# Substitutions in a nanobody against ribosomal protein eL30

The target was large ribosomal subunit protein eL30, from Euryarchaeota.

Target sequence: MDVNREIKRTVDTGKVILGTNKSINSLKTGNAKMIIYTQNCPKSIKEDILYYSKISSIPILEFGGTSLELGTVCGKPFLVSVMAVMSPGESNILSGGKVYGN

Starting nanobody, numbered sequentially along the chain: QVQLQESGGGLVQAGGSLRLSCTVSGRSISDSALGWFRQAAGKGREFVAAMSWSTGLTYHTDSVKGRFTISKDSAKNTMYLQMNSLKPEDTAVYYCAHDNPDSGGYDESDWVNWGQGTQVTVSS

Folding the sequences together gives this model.
């Protein structure tokens, strides 16, 4: 899977939340289909994502780049450390996620 | 530390134009976006537009797309918001800020180092 292309396709054809606070809220309420977070996402935010993903059984995907790179992939000028997939649209992005049980 | 100062607000008739400026001082913002927000009386700050300082990629909210254009002058460390075809609903205090490196998105909470604001009033 070309993760960058599937993320762009999700943004273009699906429904997403961009931003850490709203994305984590969608994870806590169980409304998100998937959470994507960056390698340079702060440790405390990663820990919250892993915890709530396990509780909610919502898959997560670590993006293999920085928040600057994820922002660019999404076609947005701002940094994106965390995003939520609410609908994949025409993308295969949901196939790339895992619920990490450790 | 980054400091931001807005200017260029004023009173203008509907259909008119204004150009806002956001002057950046302090440390470099090369890996950041600068954004414009606005706050109408009695409401929260809402996202208007943003630009990546390094790449020049821009995004405008739908209500201003086609009417407002964000740009920069790197030599002057200044971001601009060219506002054309102004409407009474554009009346607000306009703020600039830069994105929070730990977050990102369209919400006020995703942005930091806010300027003091500049009033734009559009008369009907």
């Amino acid at each position: 899977m070309d993760v960058n292309r599937e993320i762009k396709r999700t943004v273009d054809t699906g429904k997403v939340i961009l931003g850490t606070n709203k994305s984590i809220n969608s994870l806590k309420t169980g409304n998100a289909k998937m959470i994507i977070y960056t390698q340079n996402c702060p440790k405390s935010i990663k820990e919250d994502i892993l915890y709530y993903s396990k509780i909610s059984s919502i898959p997560i995907l670590e993006f293999g780049g920085t928040s600057l790179e994820l922002g660019t992939v999404c076609g947005k000028p701002f940094l994106v450390s965390v995003m939520a997939v609410m609908s994949p649209g025409e993308s295969n992005i949901l196939s790339g996620g895992k619920v990490y049980g450790n | 530390q980054v400091q931001l100062q807005e200017s260029g607000g004023g009173l203008v008739q509907a259909g008119g134009s204004l150009r806002l400026s956001c002057t950046v001082s302090g440390r470099s913002i090369s890996d950041s976006a600068l954004g414009w927000f606005r706050q109408a009386a009695g409401k929260g700050r809402e996202f208007v537009a943003a630009m990546s300082w390094s790449t020049g990629l821009t995004y405008h909210t739908d209500s201003v797309k086609g009417r407002f254009t964000i740009s920069k002058d790197s030599a002057k460390n200044t971001m601009y918001l060219q506002m054309n075809s102004l409407k009474p609903e554009d009346t607000a205090v306009y703020y600039c800020a830069h994105d929070n490196p730990d977050s990102g998105g369209y919400d006020e909470s995703d942005w930091v180092n806010w300027g003091q604001g500049t009033q734009v009033t559009v008369s009907s």

All structures and changes in binding described here were computed, not measured.

## T58S/D99L/N100R

With T58S/D99L/N100R, affinity for the target was predicted to decrease, so the starting design remained the current lead. The mutant removed a methyl group in CDR2 and made CDR3 more positive. Neither it nor the starting design could be placed reliably on eL30, leaving no contacts to explain the drop.

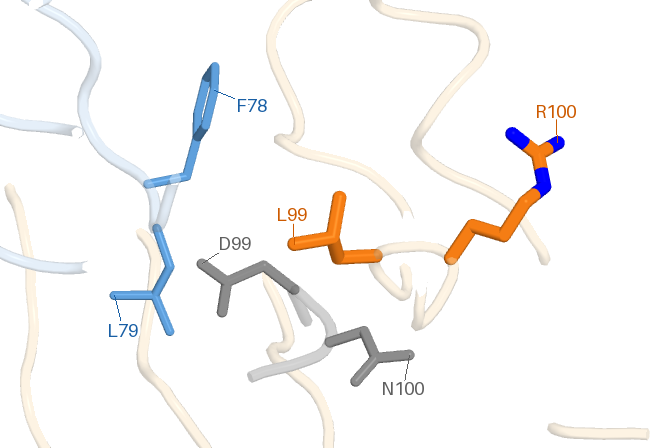
D99L/N100R near target Phe78 and Leu79, with old side chains in gray, new ones in orange and target residues in blue. Here and below, any dashes link polar atoms that lie close in one sampled model; the text goes by what most predictions agree on, which may be fewer bonds.

## L57Y/S109T

Following L57Y/S109T, the modelled complex was about as stable as before. Both binder side chains grew, with an aromatic ring in CDR2 and an extra methyl group in CDR3, but the binding mode remained uncertain. Neither substitution was kept.

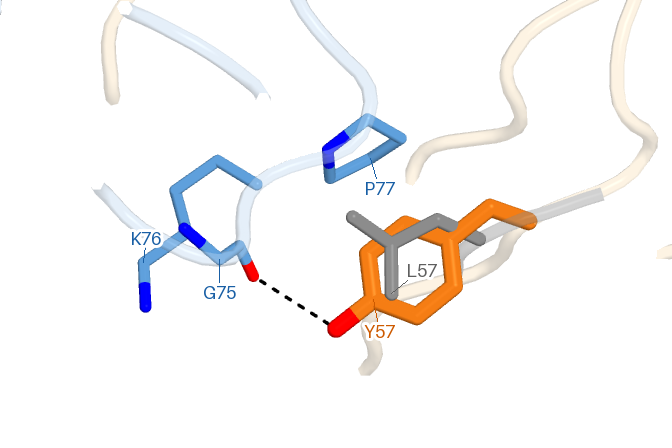
L57Y beside target Gly75, Lys76 and Pro77.

## Y59R/D110G

Y59R/D110G was expected to weaken the complex and was dropped. The binder traded a CDR2 aromatic ring for a positive charge and lost an acidic side chain from CDR3. Without a dependable structure, the cause stayed open.

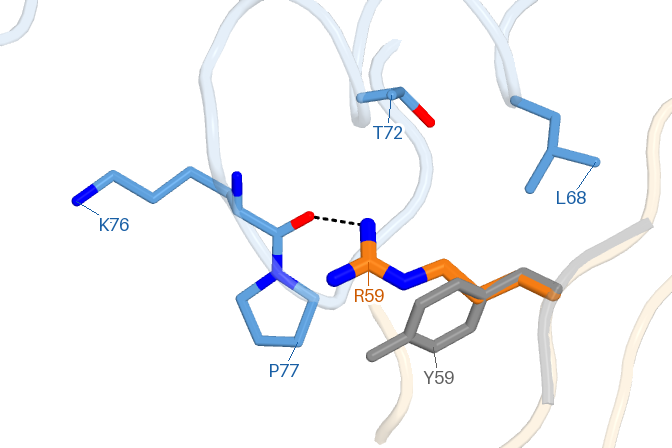
Y59R with target Leu68, Thr72, Lys76 and Pro77, the old binder superimposed on the new pose.

## S103K/G104N

As for S103K/G104N, this mutant was predicted to bind more loosely than the current lead. It put a long, positive side chain into CDR3 and replaced a flexible glycine. There was again no trustworthy interface to interpret, and the starting design stayed.

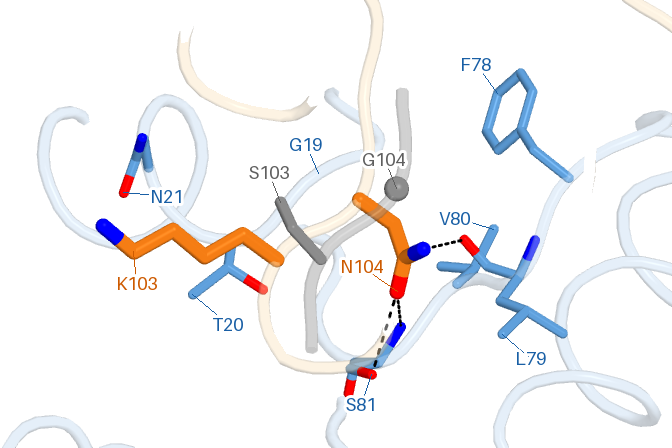
S103K/G104N with target Gly19 to Asn21 and Phe78 to Ser81.

## Y59G/D99K/D107T

As a result of Y59G/D99K/D107T, predicted affinity was lost. The binder gave up its Tyr59 ring, reversed the charge at position 99 and neutralized position 107. Its placement on the target remained unresolved, and the mutant was discarded.

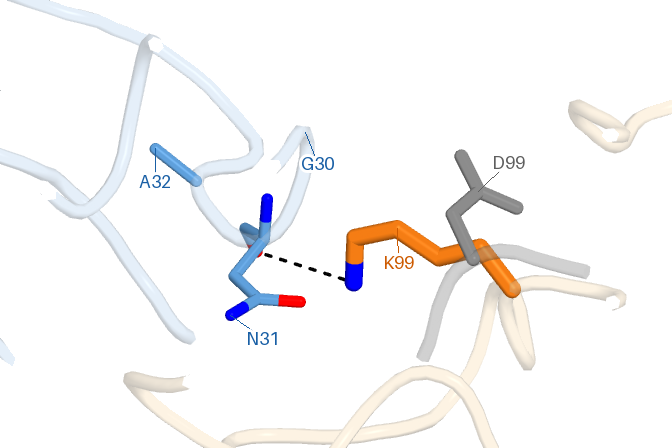
D99K with target Gly30, Asn31 and Ala32, the old binder superimposed on the new pose.

## G105E/D107A

With G105E/D107A, affinity was expected to fall, and the current lead was unchanged. The pair effectively moved a negative charge two places along CDR3 at the cost of a glycine. No reliable contacts emerged to show why that was unfavorable.

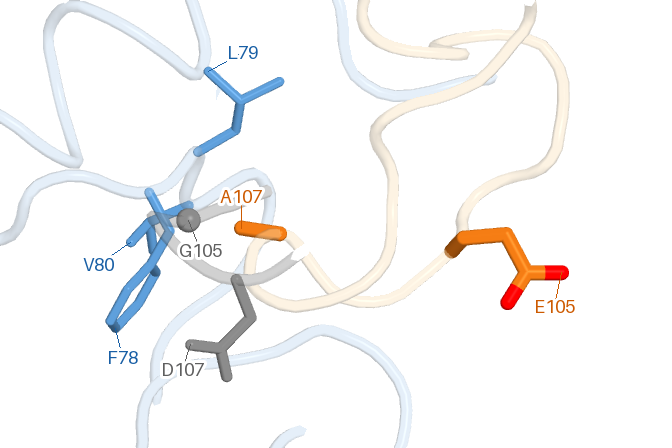
G105E/D107A with target Phe78, Leu79 and Val80, the old binder superimposed on the new pose.

## L57Q/T58N

Following L57Q/T58N, the modelled complex was more stable, and this mutant became the current lead. The nanobody now had a credible position on eL30: its Gln57 rested against Pro77 in a target loop, while its Asn58 just grazed the same proline.

Both new side chains were amides, yet neither showed a hydrogen bond to the target. With no reliable earlier structure for comparison, these modest contacts did not reveal which substitution helped, or how.

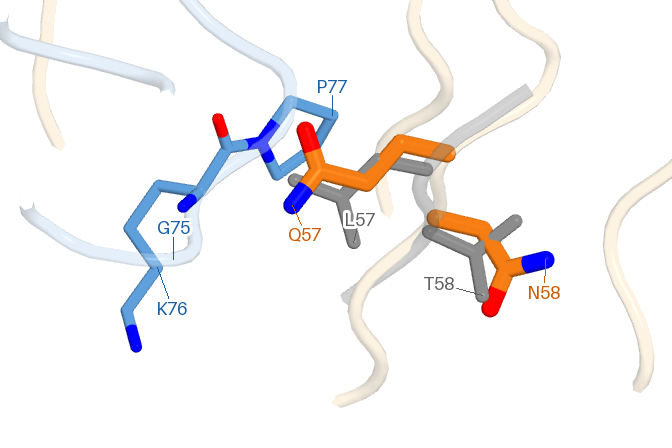
L57Q/T58N beside target Gly75, Lys76 and Pro77.

## S54A/Q57L/D99H

S54A/Q57L/D99H was expected to strengthen the complex greatly, and all three substitutions were carried forward. Binder Ser54 had made no consistent contact, whereas Ala54 packed against Leu68 on a target helix, a sensible pairing of nonpolar groups. The restored binder Leu57 lay along target Gly75, Lys76 and Pro77, where glutamine had reached only the proline. Binder His99 kept the contact that Asp99 had made with target Phe78, but lost both the packing and the backbone hydrogen bond to target Leu79.

The whole nanobody also shifted. Its Asp102 exchanged an earlier hydrogen bond to target Thr20 for one between the two backbones, its Tyr106 replaced its Tyr59 against target Pro77, and its Pro101 lost a backbone hydrogen bond to target Ser81. Better nonpolar packing and a reseated CDR3 plausibly contributed, though no single substitution could take the credit.

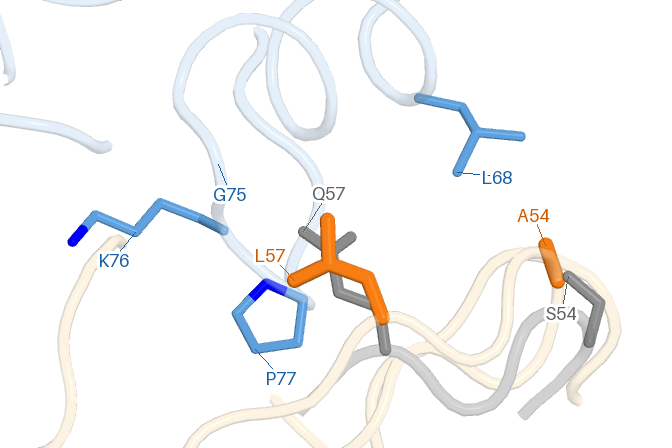
S54A/Q57L with target Leu68, Gly75, Lys76 and Pro77.

## S52W/T55S

S52W/T55S on this binder gave much looser predicted binding and was rejected. In the current lead, binder Ser52 sat against target Pro77, and binder Thr55 brushed target Leu68 and Thr72. The mutant no longer had a well-defined binding mode. Tryptophan was probably too large for the space that serine occupied, although T55S could have contributed.

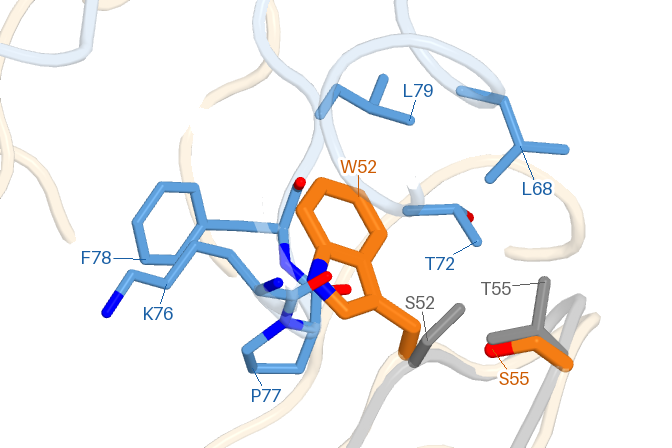
S52W/T55S overlaid on the earlier design's pose, with target Leu68, Thr72 and Lys76 to Leu79.

## S52R/L57F

As a result of S52R/L57F, a great deal of predicted affinity was lost, so the current lead stayed. Binder Ser52 and Leu57 had both fitted against the target loop around Pro77, and with both enlarged the nanobody could not be placed reliably. Crowding at position 52 would fit both this mutant and the tryptophan one, but neither tested that position alone.

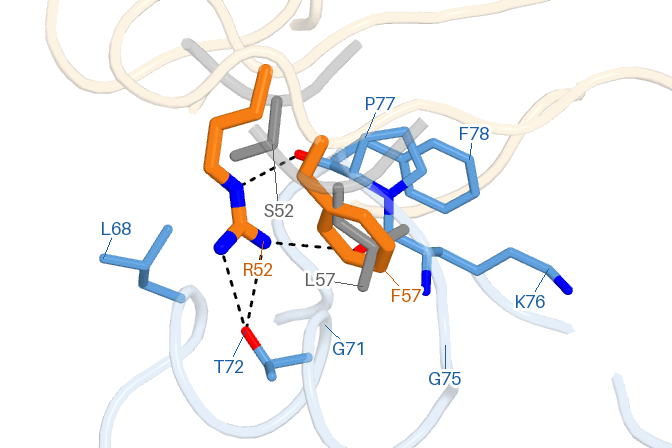
S52R/L57F with target Leu68, Thr72 and Gly75 to Phe78.

## D31E

With D31E, affinity was predicted to stay about the same. Binder Asp31 in CDR1 had only skimmed target Leu68 and Leu79, and the longer glutamate made fuller contact with Leu68. Bringing a charged side chain closer to a leucine apparently offered little, and Asp31 was retained.

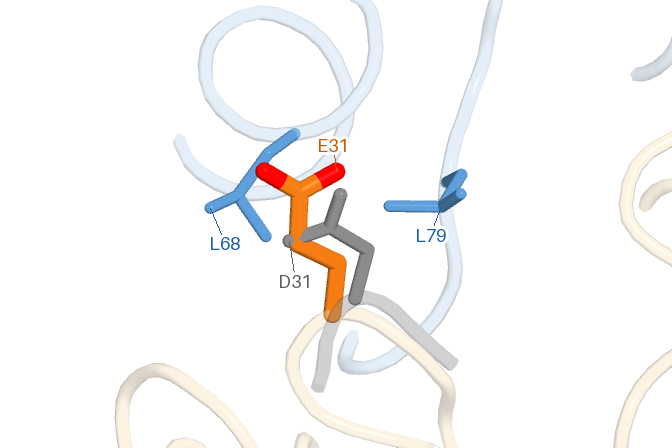
D31E near target Leu68 and Leu79.

## G105D

Following G105D, the modelled complex was more stable, making this mutant the current lead. Binder Gly105 had hardly reached target Phe78, while aspartate packed against it. Nearby, binder Pro101 gained packing against target Leu79, and binder Asp102 gained contact with target Gly19 and a hydrogen bond to the backbone of target Thr20.

Here the gain belonged to a single substitution. Since aspartate is not an obvious partner for a phenyl ring, part of the benefit may have come from replacing a flexible glycine and settling the surrounding loop.

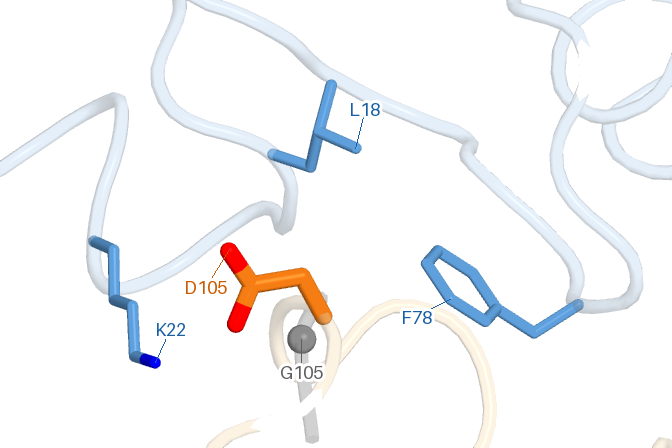
G105D with target Leu18, Lys22 and Phe78.

## D31T/A50E/L57I

D31T/A50E/L57I was expected to weaken the complex severely and was not kept. Beforehand, binder Asp31 and Ala50 had lightly touched target Leu79 and Pro77, respectively, and binder Leu57 had covered target Gly75 to Pro77.

The mutant moved to a different patch. Its Thr31 hydrogen-bonded to target Asn21, its Glu50 hydrogen-bonded to target Lys43 and Ser44, and its Ile57 lay against target Ser44 and Glu47. Packing on target Leu68, Leu79 and Gly19 was lost. One reading was that the original nonpolar site could not accommodate a charged Glu50, and that the new hydrogen bonds were poor compensation.

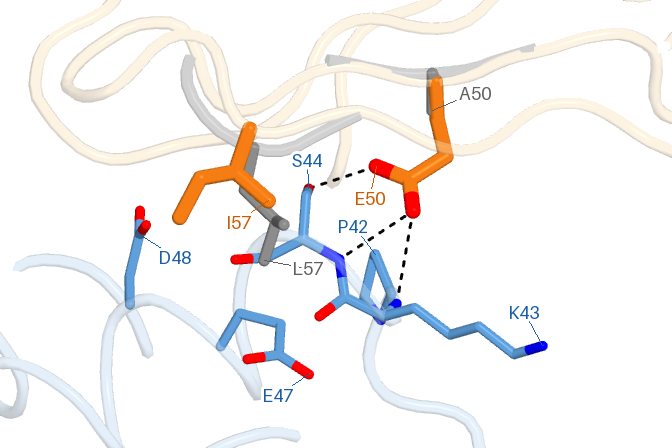
A50E/L57I with target Lys43, Ser44 and Glu47, the old binder superimposed on the new pose.

## A54D/H99G

As for A54D/H99G, the mutant was predicted to bind far more loosely and was set aside. Binder Ala54 had packed against target Leu68, and binder His99 against target Phe78; afterward, no dependable arrangement remained. Placing a charge beside the leucine and removing the ring beside the phenylalanine were both plausible causes.

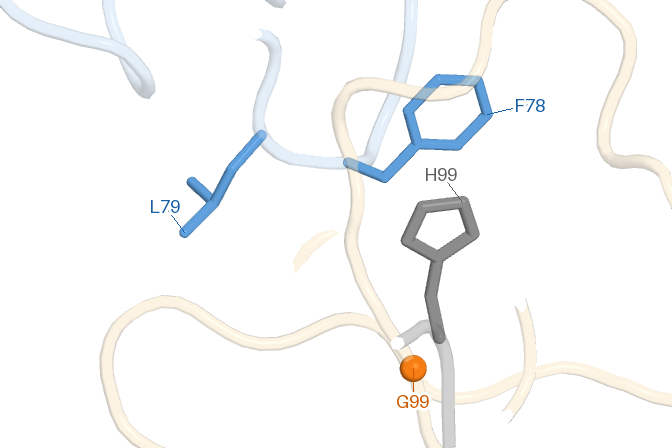
H99G overlaid on the earlier design's pose, with target Phe78 and Leu79.

## S30G/W111Y

As a result of S30G/W111Y, predicted affinity was gained, and both substitutions joined the current lead. Binder position 30 had no persistent target contact before or after. Binder Trp111 had none either, and Tyr111 only brushed target Phe78.

The larger changes were elsewhere. Binder Ala50 now packed against target Phe78, binder Tyr59 took over target Pro77 from binder Leu57 and Tyr106, and that Tyr106 hydrogen-bonded to target Lys76. The benefit therefore looked indirect, perhaps because smaller residues let the loops readjust.

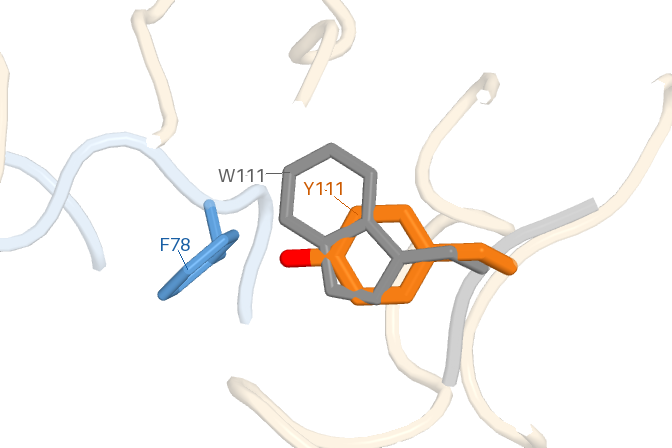
W111Y beside target Phe78.

## H99F/G104F/D110Q

With H99F/G104F/D110Q, affinity was predicted to fall sharply, leaving the current lead in place. Binder His99 had rested on target Phe78, binder Gly104 had lain just within reach of target Leu18, Gly19, Lys22 and Phe78, and binder Asp110 had formed a salt bridge with target Lys22.

The mutant had no convincing binding mode. A phenyl ring at position 104 may not have fitted, and glutamine could not supply the charge for the salt bridge, but these effects could not be separated from that of H99F.

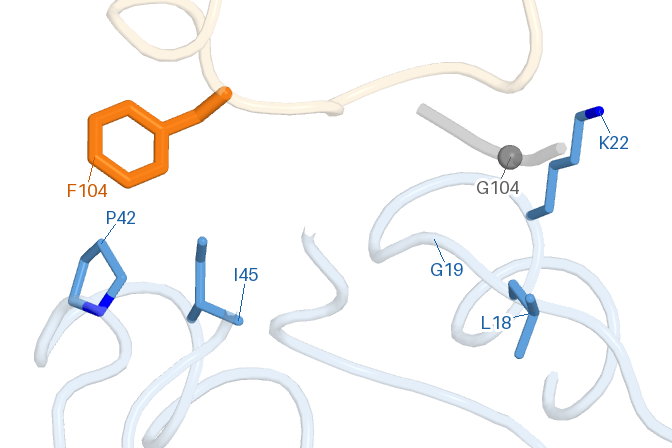
G104F overlaid on the earlier design's pose, with target Leu18, Gly19, Lys22, Pro42 and Ile45.

## D105G

Following D105G, the modelled complex was less stable, so binder Asp105 stayed. Glycine kept only a glancing contact with target Phe78. Binder Ala33 and Tyr59 also lost their packing on target Pro77, as did binder Ala50 on target Phe78.

Binder Leu57 and Tyr106 returned to target Pro77, and binder Gly104 gained a backbone-to-backbone hydrogen bond with target Leu18, but these evidently did not compensate. Aspartate was thus favored over glycine in two different backgrounds.

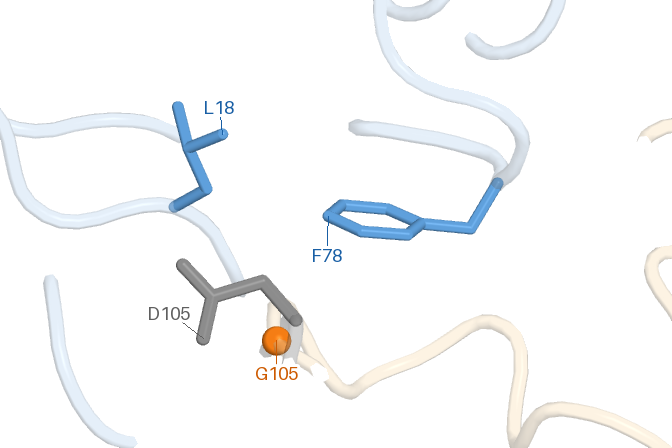
D105G with target Leu18 and Phe78.

## The final design and what eL30 wanted

The best design was the one reached with S30G/W111Y. It differed from the start by S30G/S54A/T58N/D99H/G105D/W111Y, had a confidently modelled interface and was predicted to bind far better.

Final sequence: QVQLQESGGGLVQAGGSLRLSCTVSGRSIGDSALGWFRQAAGKGREFVAAMSWATGLNYHTDSVKGRFTISKDSAKNTMYLQMNSLKPEDTAVYYCAHHNPDSGDYDESDYVNWGQGTQVTVSS

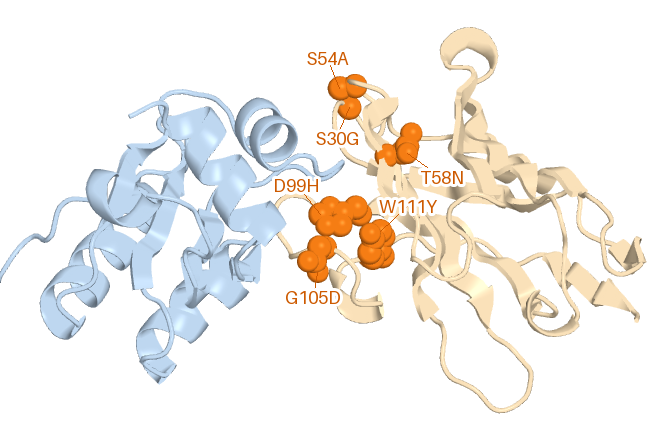
The final complex, with the target in pale blue, the binder in pale orange and side chains that differ from the start as orange spheres.

The predictions favored close packing around target Leu68 and the target loop from Gly75 to Leu79. Small binder residues suited this surface: Ala33 and Ser52 against target Pro77, Ala50 against target Phe78, and Ala54 against target Leu68, which binder Asp31 also contacted. Larger side chains completed the fit, with binder Leu57 along target Gly75 and Lys76, binder Tyr59 on target Pro77, and binder Pro101 on target Leu79. Binder His99, Asp105 and Tyr106 gathered around target Phe78. Of the retained substitutions, only G105D was tested alone.

The models also favored an acidic CDR3 with well-placed polar groups. Binder Asp102 hydrogen-bonded to the target backbone at Thr20, Leu79, Ser81 and Val82, binder Tyr106 hydrogen-bonded to target Lys76, and binder Asp107 and Asp110 formed salt bridges with target Lys22.

The predictions argued most directly against glycine at binder position 105. On the weaker evidence of combined substitutions, they also disfavored bulk at binder positions 52 and 104, negative charge at 50 and 54, replacing His99 with glycine or phenylalanine, and removing the acidic side chains that faced target Lys22.